The target is the bacterial CRISPR-associated endonuclease Cas2: MLLLISYDLSKPGRDYSTLHQAIQRVGTWWHCLESVWIVETNRQAIDVRDEIKKYIDANDKLVVLRVGGGWGTYNLDNDCNRWLETRM

The starting binder is a nanobody, numbered sequentially along its chain: QVQLVESGGGLVQAGGSLRLSCTASGRTSGILSMAWFRQAPGKEREFLATVYWRSGSTYYMDSVKGRFTISRDKGKNTVYLQMDSLKPEDTAVYYCTAERLGPNGEQYWGQGTQVTVSS

Predicted complex (target, then binder):
């Protein structure tokens, strides 16, 4: 299944590489917008949210949504669009 | 792909300064961030600082905060590391890295530049 992960990180002074690595460990990923990921995984959205929130601050915002079906993009690279086309 | 070339390393006395540069080429559109790591002999690679490409926002590890400054020039696809108040323990190979937006993208690495701080 596909999960969309989107966050608002309000705070400088953290190493966000650990957040990125945590998302990458969930499954094959799409990171074609700065704060938006899509991951292919068998894990439930709530379980992924609980894992990812370990790597953000209490003042940050996070949403995890199951996604699928219709899609559209504007001004993304061809590999970004192909990833969606083959999985959505 | 993205190619990264570091420059500006060398020998410097303790208390001195160096400015490292790293220029990106290839598929540089979509660069999210660039960062500096270092690796001292017999130690694991150590993250130092990052700059986010569009916003210019920066992050520093405590070990270098206040002594090192990361900056970027978007027009030249170049990131800099200004290193001040250098100590012998700063002796290492310094690596430039880049993270690019994309599906299953990889972190890109330069070949490194040697910095040696003598007492």
């Amino acid at each position: 299944m596909l999960l969309l992960i989107s966050y608002d990180l309000s705070k400088p002074g953290r190493d966000y590489s650990t957040l990125h690595q945590a998302i990458q460990r969930v499954g094959t990923w799409w990171h074609c917008l700065e704060s938006v990921w899509i991951v292919e995984t068998n894990r439930q959205a709530i379980d992924v949210r609980d894992e990812i929130k370990k790597y953000i601050d209490a003042n940050d915002k996070l949403v995890v949504l199951r996604v699928g079906g219709g899609w559209g993009t504007y001004n993304l690279d061809n590999d970004c669009n192909r990833w969606l086309e083959t999985r959505m | 792909q993205v190619q990264l070339v570091e420059s500006g390393g060398g020998l410097v006395q303790a208390g001195g300064s160096l400015r490292l540069s790293c220029t990106a080429s290839g598929r540089t559109s979509g660069i999210l961030s660039m960062a500096w790591f270092r690796q001292a002999p017999g130690k694991e690679r150590e993250f130092l600082a990052t700059v986010y490409w569009r916003s210019g926002s920066t992050y520093y590890m405590d070990s270098v905060k206040g002594r090192f400054t990361i900056s970027r020039d978007k027009g030249k696809n170049t990131v800099y590391l200004q290193m001040d108040s250098l100590k012998p323990e700063d002796t290492a190979v310094y690596y430039c890295t880049a993270e690019r937006l994309g599906p299953n993208g990889e972190q890109y690495w330069g070949q490194g530049t040697q910095v040696t701080v003598s007492s």

Every structure and binding effect here is a computer prediction, not a measurement.

Problem. The binder's Y52, in CDR2, rests against target Y16. Your budget covers only variants predicted to improve binding. Does Y52F qualify?

Solution. It doesn't; predicted binding goes down. F52 holds no lasting contact, so a ring this large may need its hydroxyl to settle here. The starting design remains the template, the best so far.

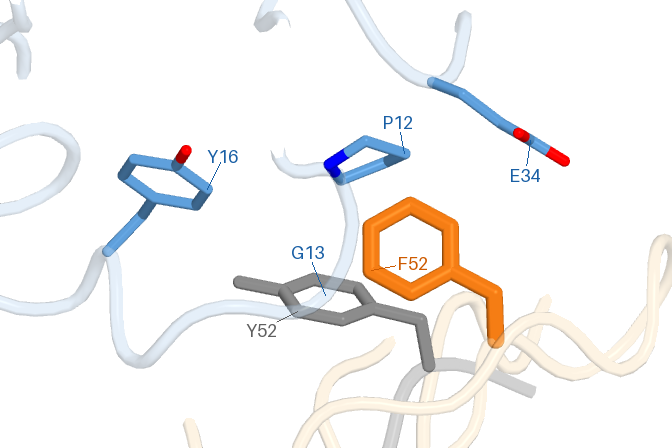
Y52F near target P12, G13, Y16 and E34, with the old side chain gray, the new one orange and target residues blue. Each close-up shows one of several predicted models, with close polar atoms joined by dashes; the text follows the consensus of the predictions, so the two can differ.

Problem. CDR2's T58 grazes target P12 and G13. Would ordering T58S give you a better predicted binder?

Solution. No, an equivalent one, so the template stands. S58 still brushes G13, and the missing methyl group probably contributes little.

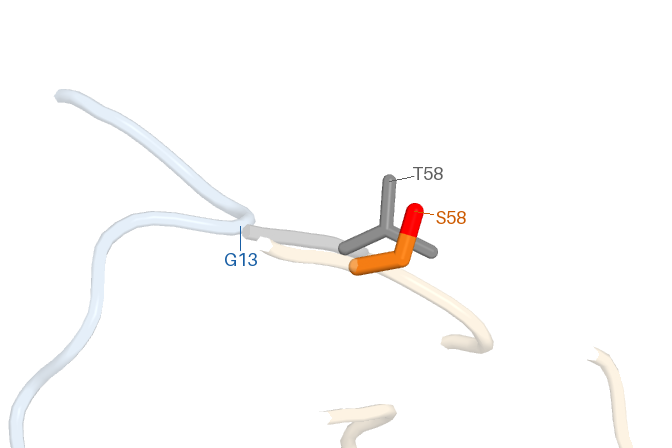
T58S beside target G13.

Problem. CDR3's N104 hydrogen-bonds to the backbone of target W29 through both its backbone and its side chain. Does N104A improve predicted binding?

Solution. No, it makes it worse, and no reliable pose emerges. Alanine lacks the amide that presumably helps fasten the loop to W29.

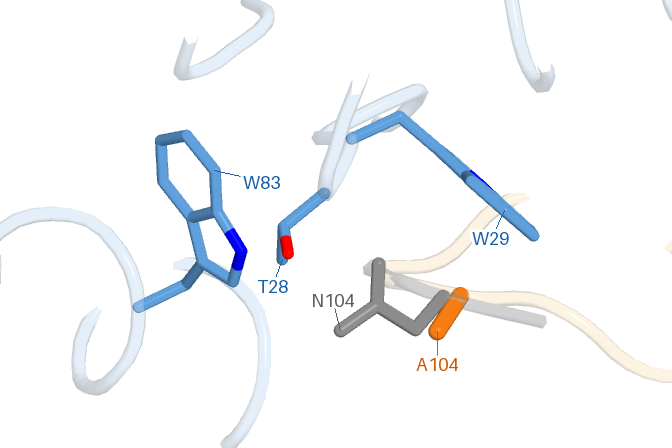
N104A near target T28, W29 and W83.

Problem. CDR3's E106 has no stable contact with the target. Does the E106P variant gain or lose predicted affinity?

Solution. It gains, and becomes the template. P106 makes no stable contact either, but binder N104 now leans on target T28, and binder Y52 trades packing on Y16 for a hydrogen bond to R14's backbone. Proline may stiffen CDR3 in a useful shape, though the contacts cannot establish that.

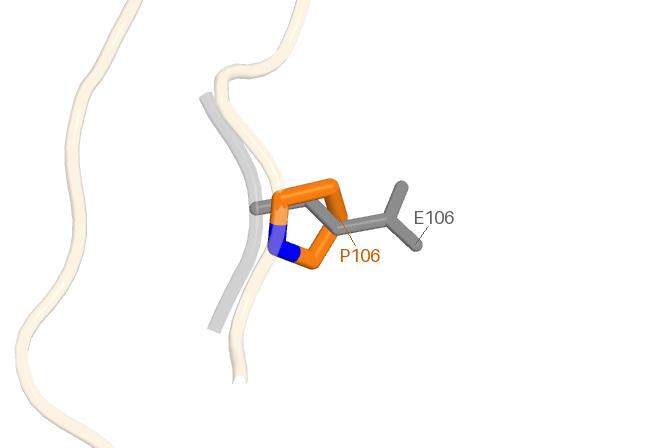
E106P, with no target residue close enough to draw.

Problem. CDR1's L32 lies against target E34, and CDR2's T58 skims G13. What happens to predicted binding with L32R and T58K?

Solution. It gets much weaker, with no dependable pose. Two long, charged side chains may be hard to accommodate, but this trial cannot separate their effects.

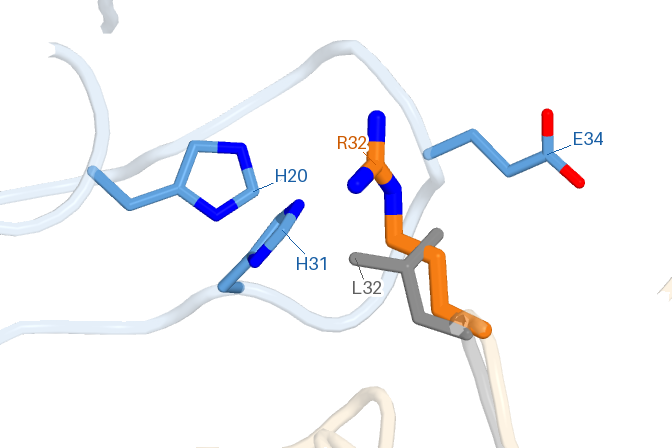
L32R near target H20, H31 and E34.

Problem. CDR3's R100 forms a salt bridge with target D77. True or false: R100V changes predicted binding very little.

Solution. False; it deteriorates sharply. V100 finds no steady partner. Short and uncharged, valine cannot pair with the aspartate, which likely explains the loss.

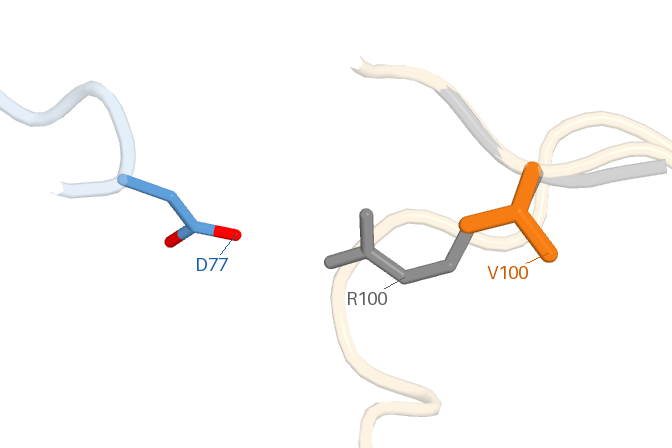
R100V beside target D77.

Problem. CDR2's S57 sits against target P12, while the binder's R100 pairs with D77. Does S57L with R100H merit a budget reserved for predicted improvements?

Solution. It doesn't; predicted binding falls steeply and the pose is uncertain. Histidine is shorter than arginine and mostly neutral, so losing the salt bridge is again plausible, although S57L may share the blame.

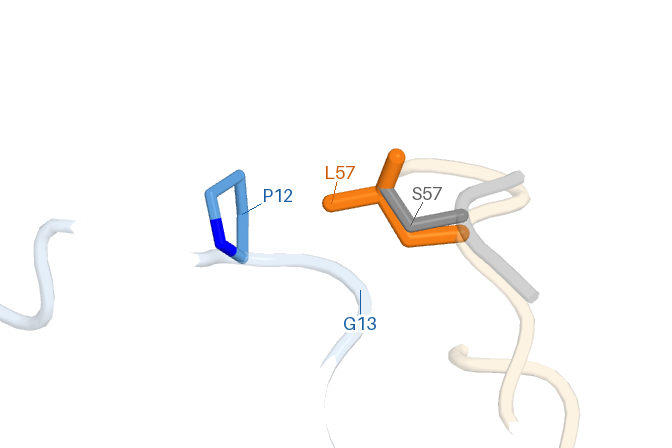
S57L near target P12 and G13.

Problem. The binder's N104 now touches target T28 and keeps both bonds to W29's backbone. Would ordering N104E get you a better predicted binder?

Solution. No, a worse one. E104 packs against T28 and W29, keeps the backbone pairing, and adds a hydrogen bond to W83 and a salt bridge to R87. Yet glutamate, like alanine, cannot donate a side-chain hydrogen bond to W29's backbone, which may matter more than these additions.

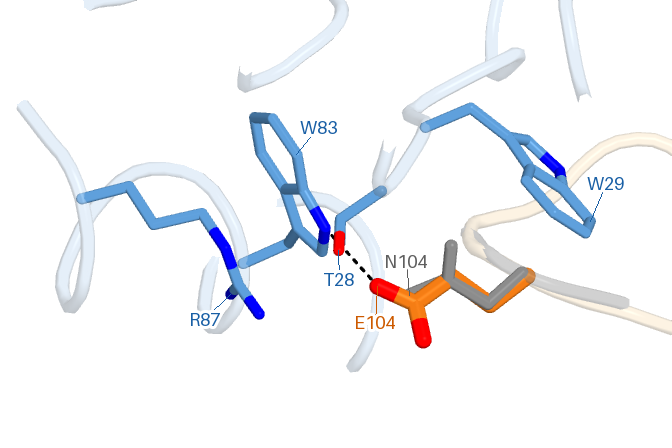
N104E among target T28, W29, W83 and R87.

Problem. CDR1's R27 forms salt bridges with target D77 and D79, and CDR2's R54 forms one with E34. Do R27N and R54A together improve predicted binding?

Solution. No, they make it far worse. Neither replacement keeps a steady contact. Withdrawing positive charge from these acidic residues is the likely cause, with each mutation's share unknown.

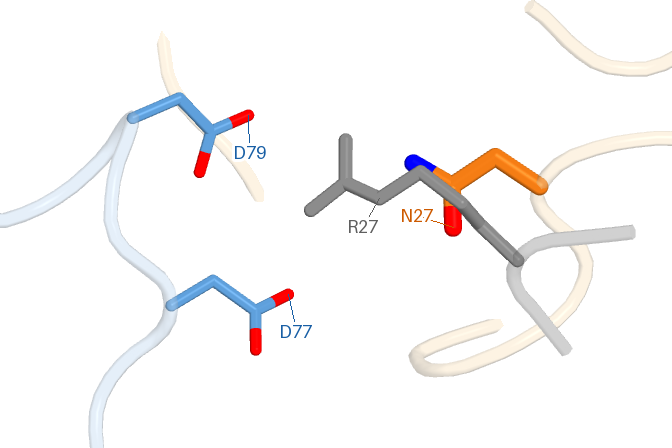
R27N near target D77 and D79.

Problem. CDR2's Y59 lies across target G13, R14 and D15. Say whether Y59K gains or loses predicted affinity.

Solution. It loses heavily. K59 packs and forms a salt bridge with D15, and binder S57 bonds to G13's backbone. However, position 59 leaves G13 and R14, binder L32 leaves E34, and binder Y52 loses its bond to R14. A broad ring apparently supports this loop better than a flexible charged chain.

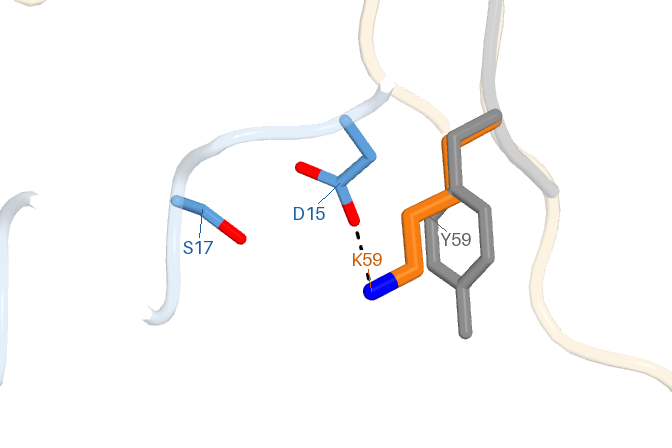
Y59K near target D15 and S17, with the old binder laid onto the new pose.

Problem. The binder's R54 pairs with target E34, and P103 in CDR3 nestles against D79, C80 and W83. What happens to predicted binding with R54I and P103D?

Solution. It weakens greatly, leaving no trustworthy pose. Isoleucine cannot form the salt bridge, and aspartate would put negative charge beside D79 and a hydrophobic surface. Either could be responsible.

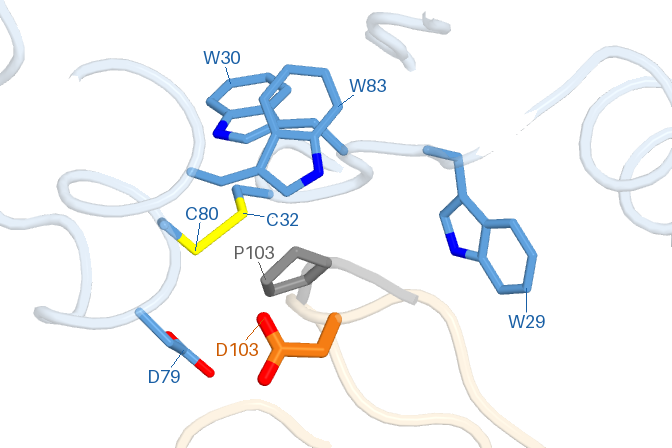
P103D near target W30, D79, C80 and W83, with the variant laid onto the earlier design's pose.

Problem. The binder's Y52 hydrogen-bonds to the backbone of target R14 and Y16, while CDR3's G105 just brushes W29. True or false: Y52L with G105S changes predicted binding very little.

Solution. False; it improves, and this becomes the template. L52 packs against P12 and G13, while S105 only grazes Q24 and W29. Binder T50 gains contact with G13, though Y59 leaves D15 and N104 leaves T28. Branched leucine may fit this loop where phenylalanine does not, but neither mutation is tested alone.

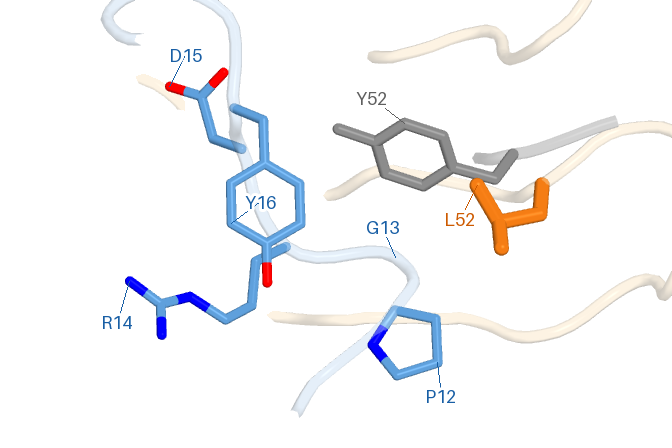
Y52L beside the target stretch from P12 to Y16.

Problem. The binder's R27 bridges target D77 and D79, and its P103 touches D79, C80 and W83. If you can afford only predicted improvements, does R27K with P103L qualify?

Solution. It doesn't; predicted binding goes down. K27 reaches only D79, and L103 gains W30 but loses C80. Binder R100 also parts from D77, and L101 from E34. Arginine's forked tip may span two acids better than lysine, and leucine may disturb a loop shaped by proline.

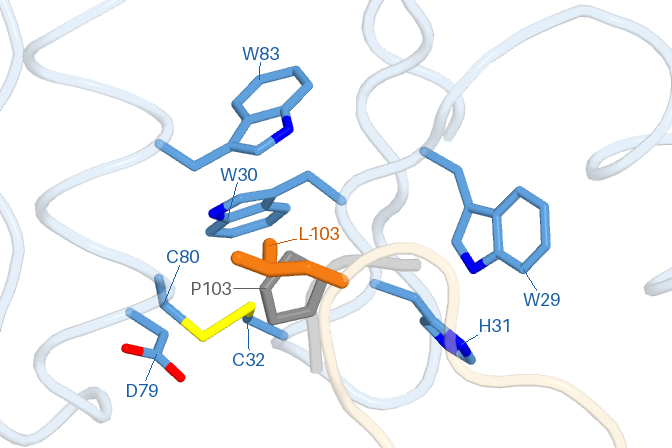
P103L among target W30, D79, C80 and W83.

Problem. Binder R27 still pairs with target D77 and D79, and P103 still meets D79, C80 and W83. Would ordering R27N with P103S give you a better predicted binder?

Solution. No, a worse one. N27 has no lasting contact, while S103 hydrogen-bonds to D79 through backbone and side chain and keeps W83. These bonds seemingly cannot repay the lost salt bridges and C80 packing.

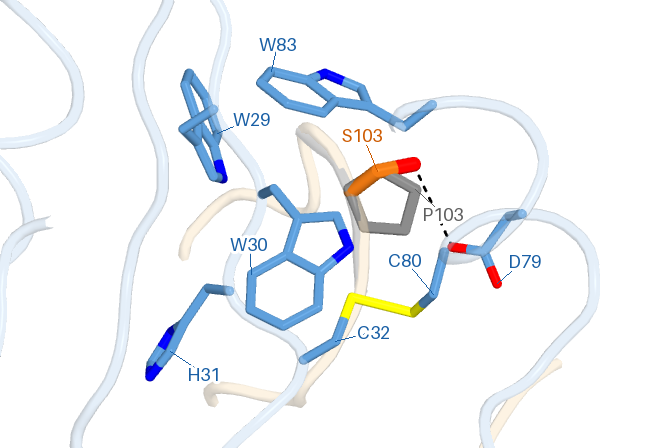
P103S among target W30, D79, C80 and W83.

Problem. CDR1's S33 has no steady contact, and CDR3's Q107 only skims target S17 and Q21. Do S33F and Q107R together improve predicted binding?

Solution. Yes, and they enter the template. F33 packs against Y16, while R107 forms a salt bridge with D15 and both packs against and hydrogen-bonds to S17. Binder T50 adds a bond to G13's backbone. Both larger side chains reach suitable partners, so either or both may contribute.

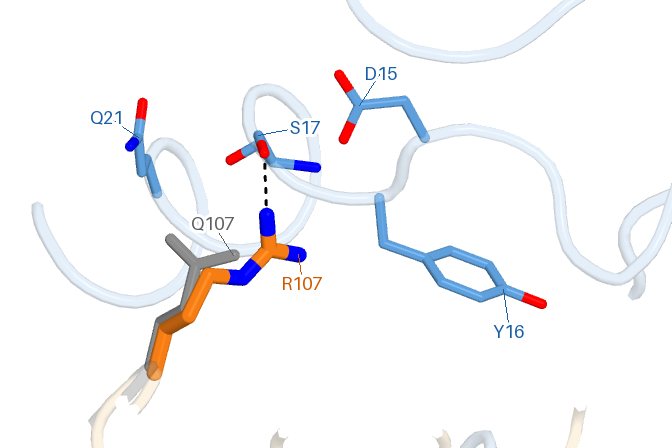
Q107R near target D15, Y16, S17 and Q21.

Problem. CDR2's T50 packs against target G13 and bonds to its backbone, while the binder's R107 holds D15 and S17. Does T50L with R107S gain or lose predicted affinity?

Solution. It loses, so the template stands. L50 merely brushes R14 and Y16, S107 holds nothing steadily, and binder L52 slips off P12. Leucine lacks threonine's hydroxyl and serine lacks arginine's reach and charge, so both plausibly hurt.

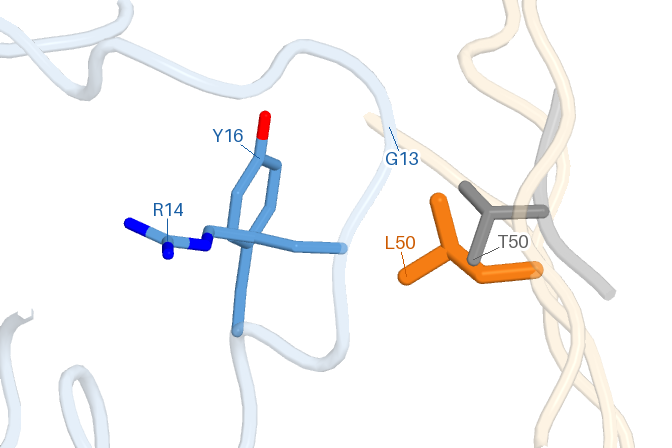
T50L near target G13, R14 and Y16.

The best design carries S33F, Y52L, G105S, E106P and Q107R, and is predicted to bind far better than the start, with a confidently modelled interface: QVQLVESGGGLVQAGGSLRLSCTASGRTSGILFMAWFRQAPGKEREFLATVLWRSGSTYYMDSVKGRFTISRDKGKNTVYLQMDSLKPEDTAVYYCTAERLGPNSPRYWGQGTQVTVSS

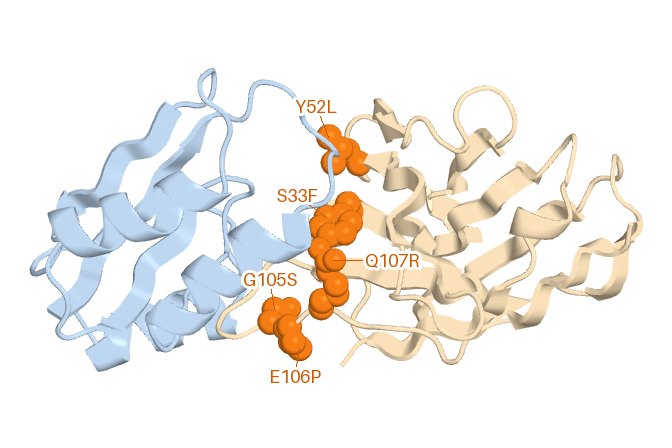
The final complex, with the target pale blue, the binder pale orange and side chains that differ from the start as orange spheres.

The predictions favor arginines facing this target's acids: binder R27 at D77 and D79, R54 at E34, R100 at D77, and R107 at D15. Of these, only R100 is tested alone. Along the target's P12 to Y16 stretch, they favor hydrophobic and aromatic packing from binder F33, L52 and Y59, with a hydroxyl at position 50 for G13's backbone.

In CDR3, the favored design keeps compact P103 against target C80 and W83, N104's amide at W29's backbone, and proline at 106, away from direct contact. Unmutated contacts include binder L101 and G102 around target H31, E99 at H20, and framework F37 and F47 at D15. The predictions argue against removing the arginines, or trading Y59's ring or N104's amide for a charge, even when that creates a new salt bridge.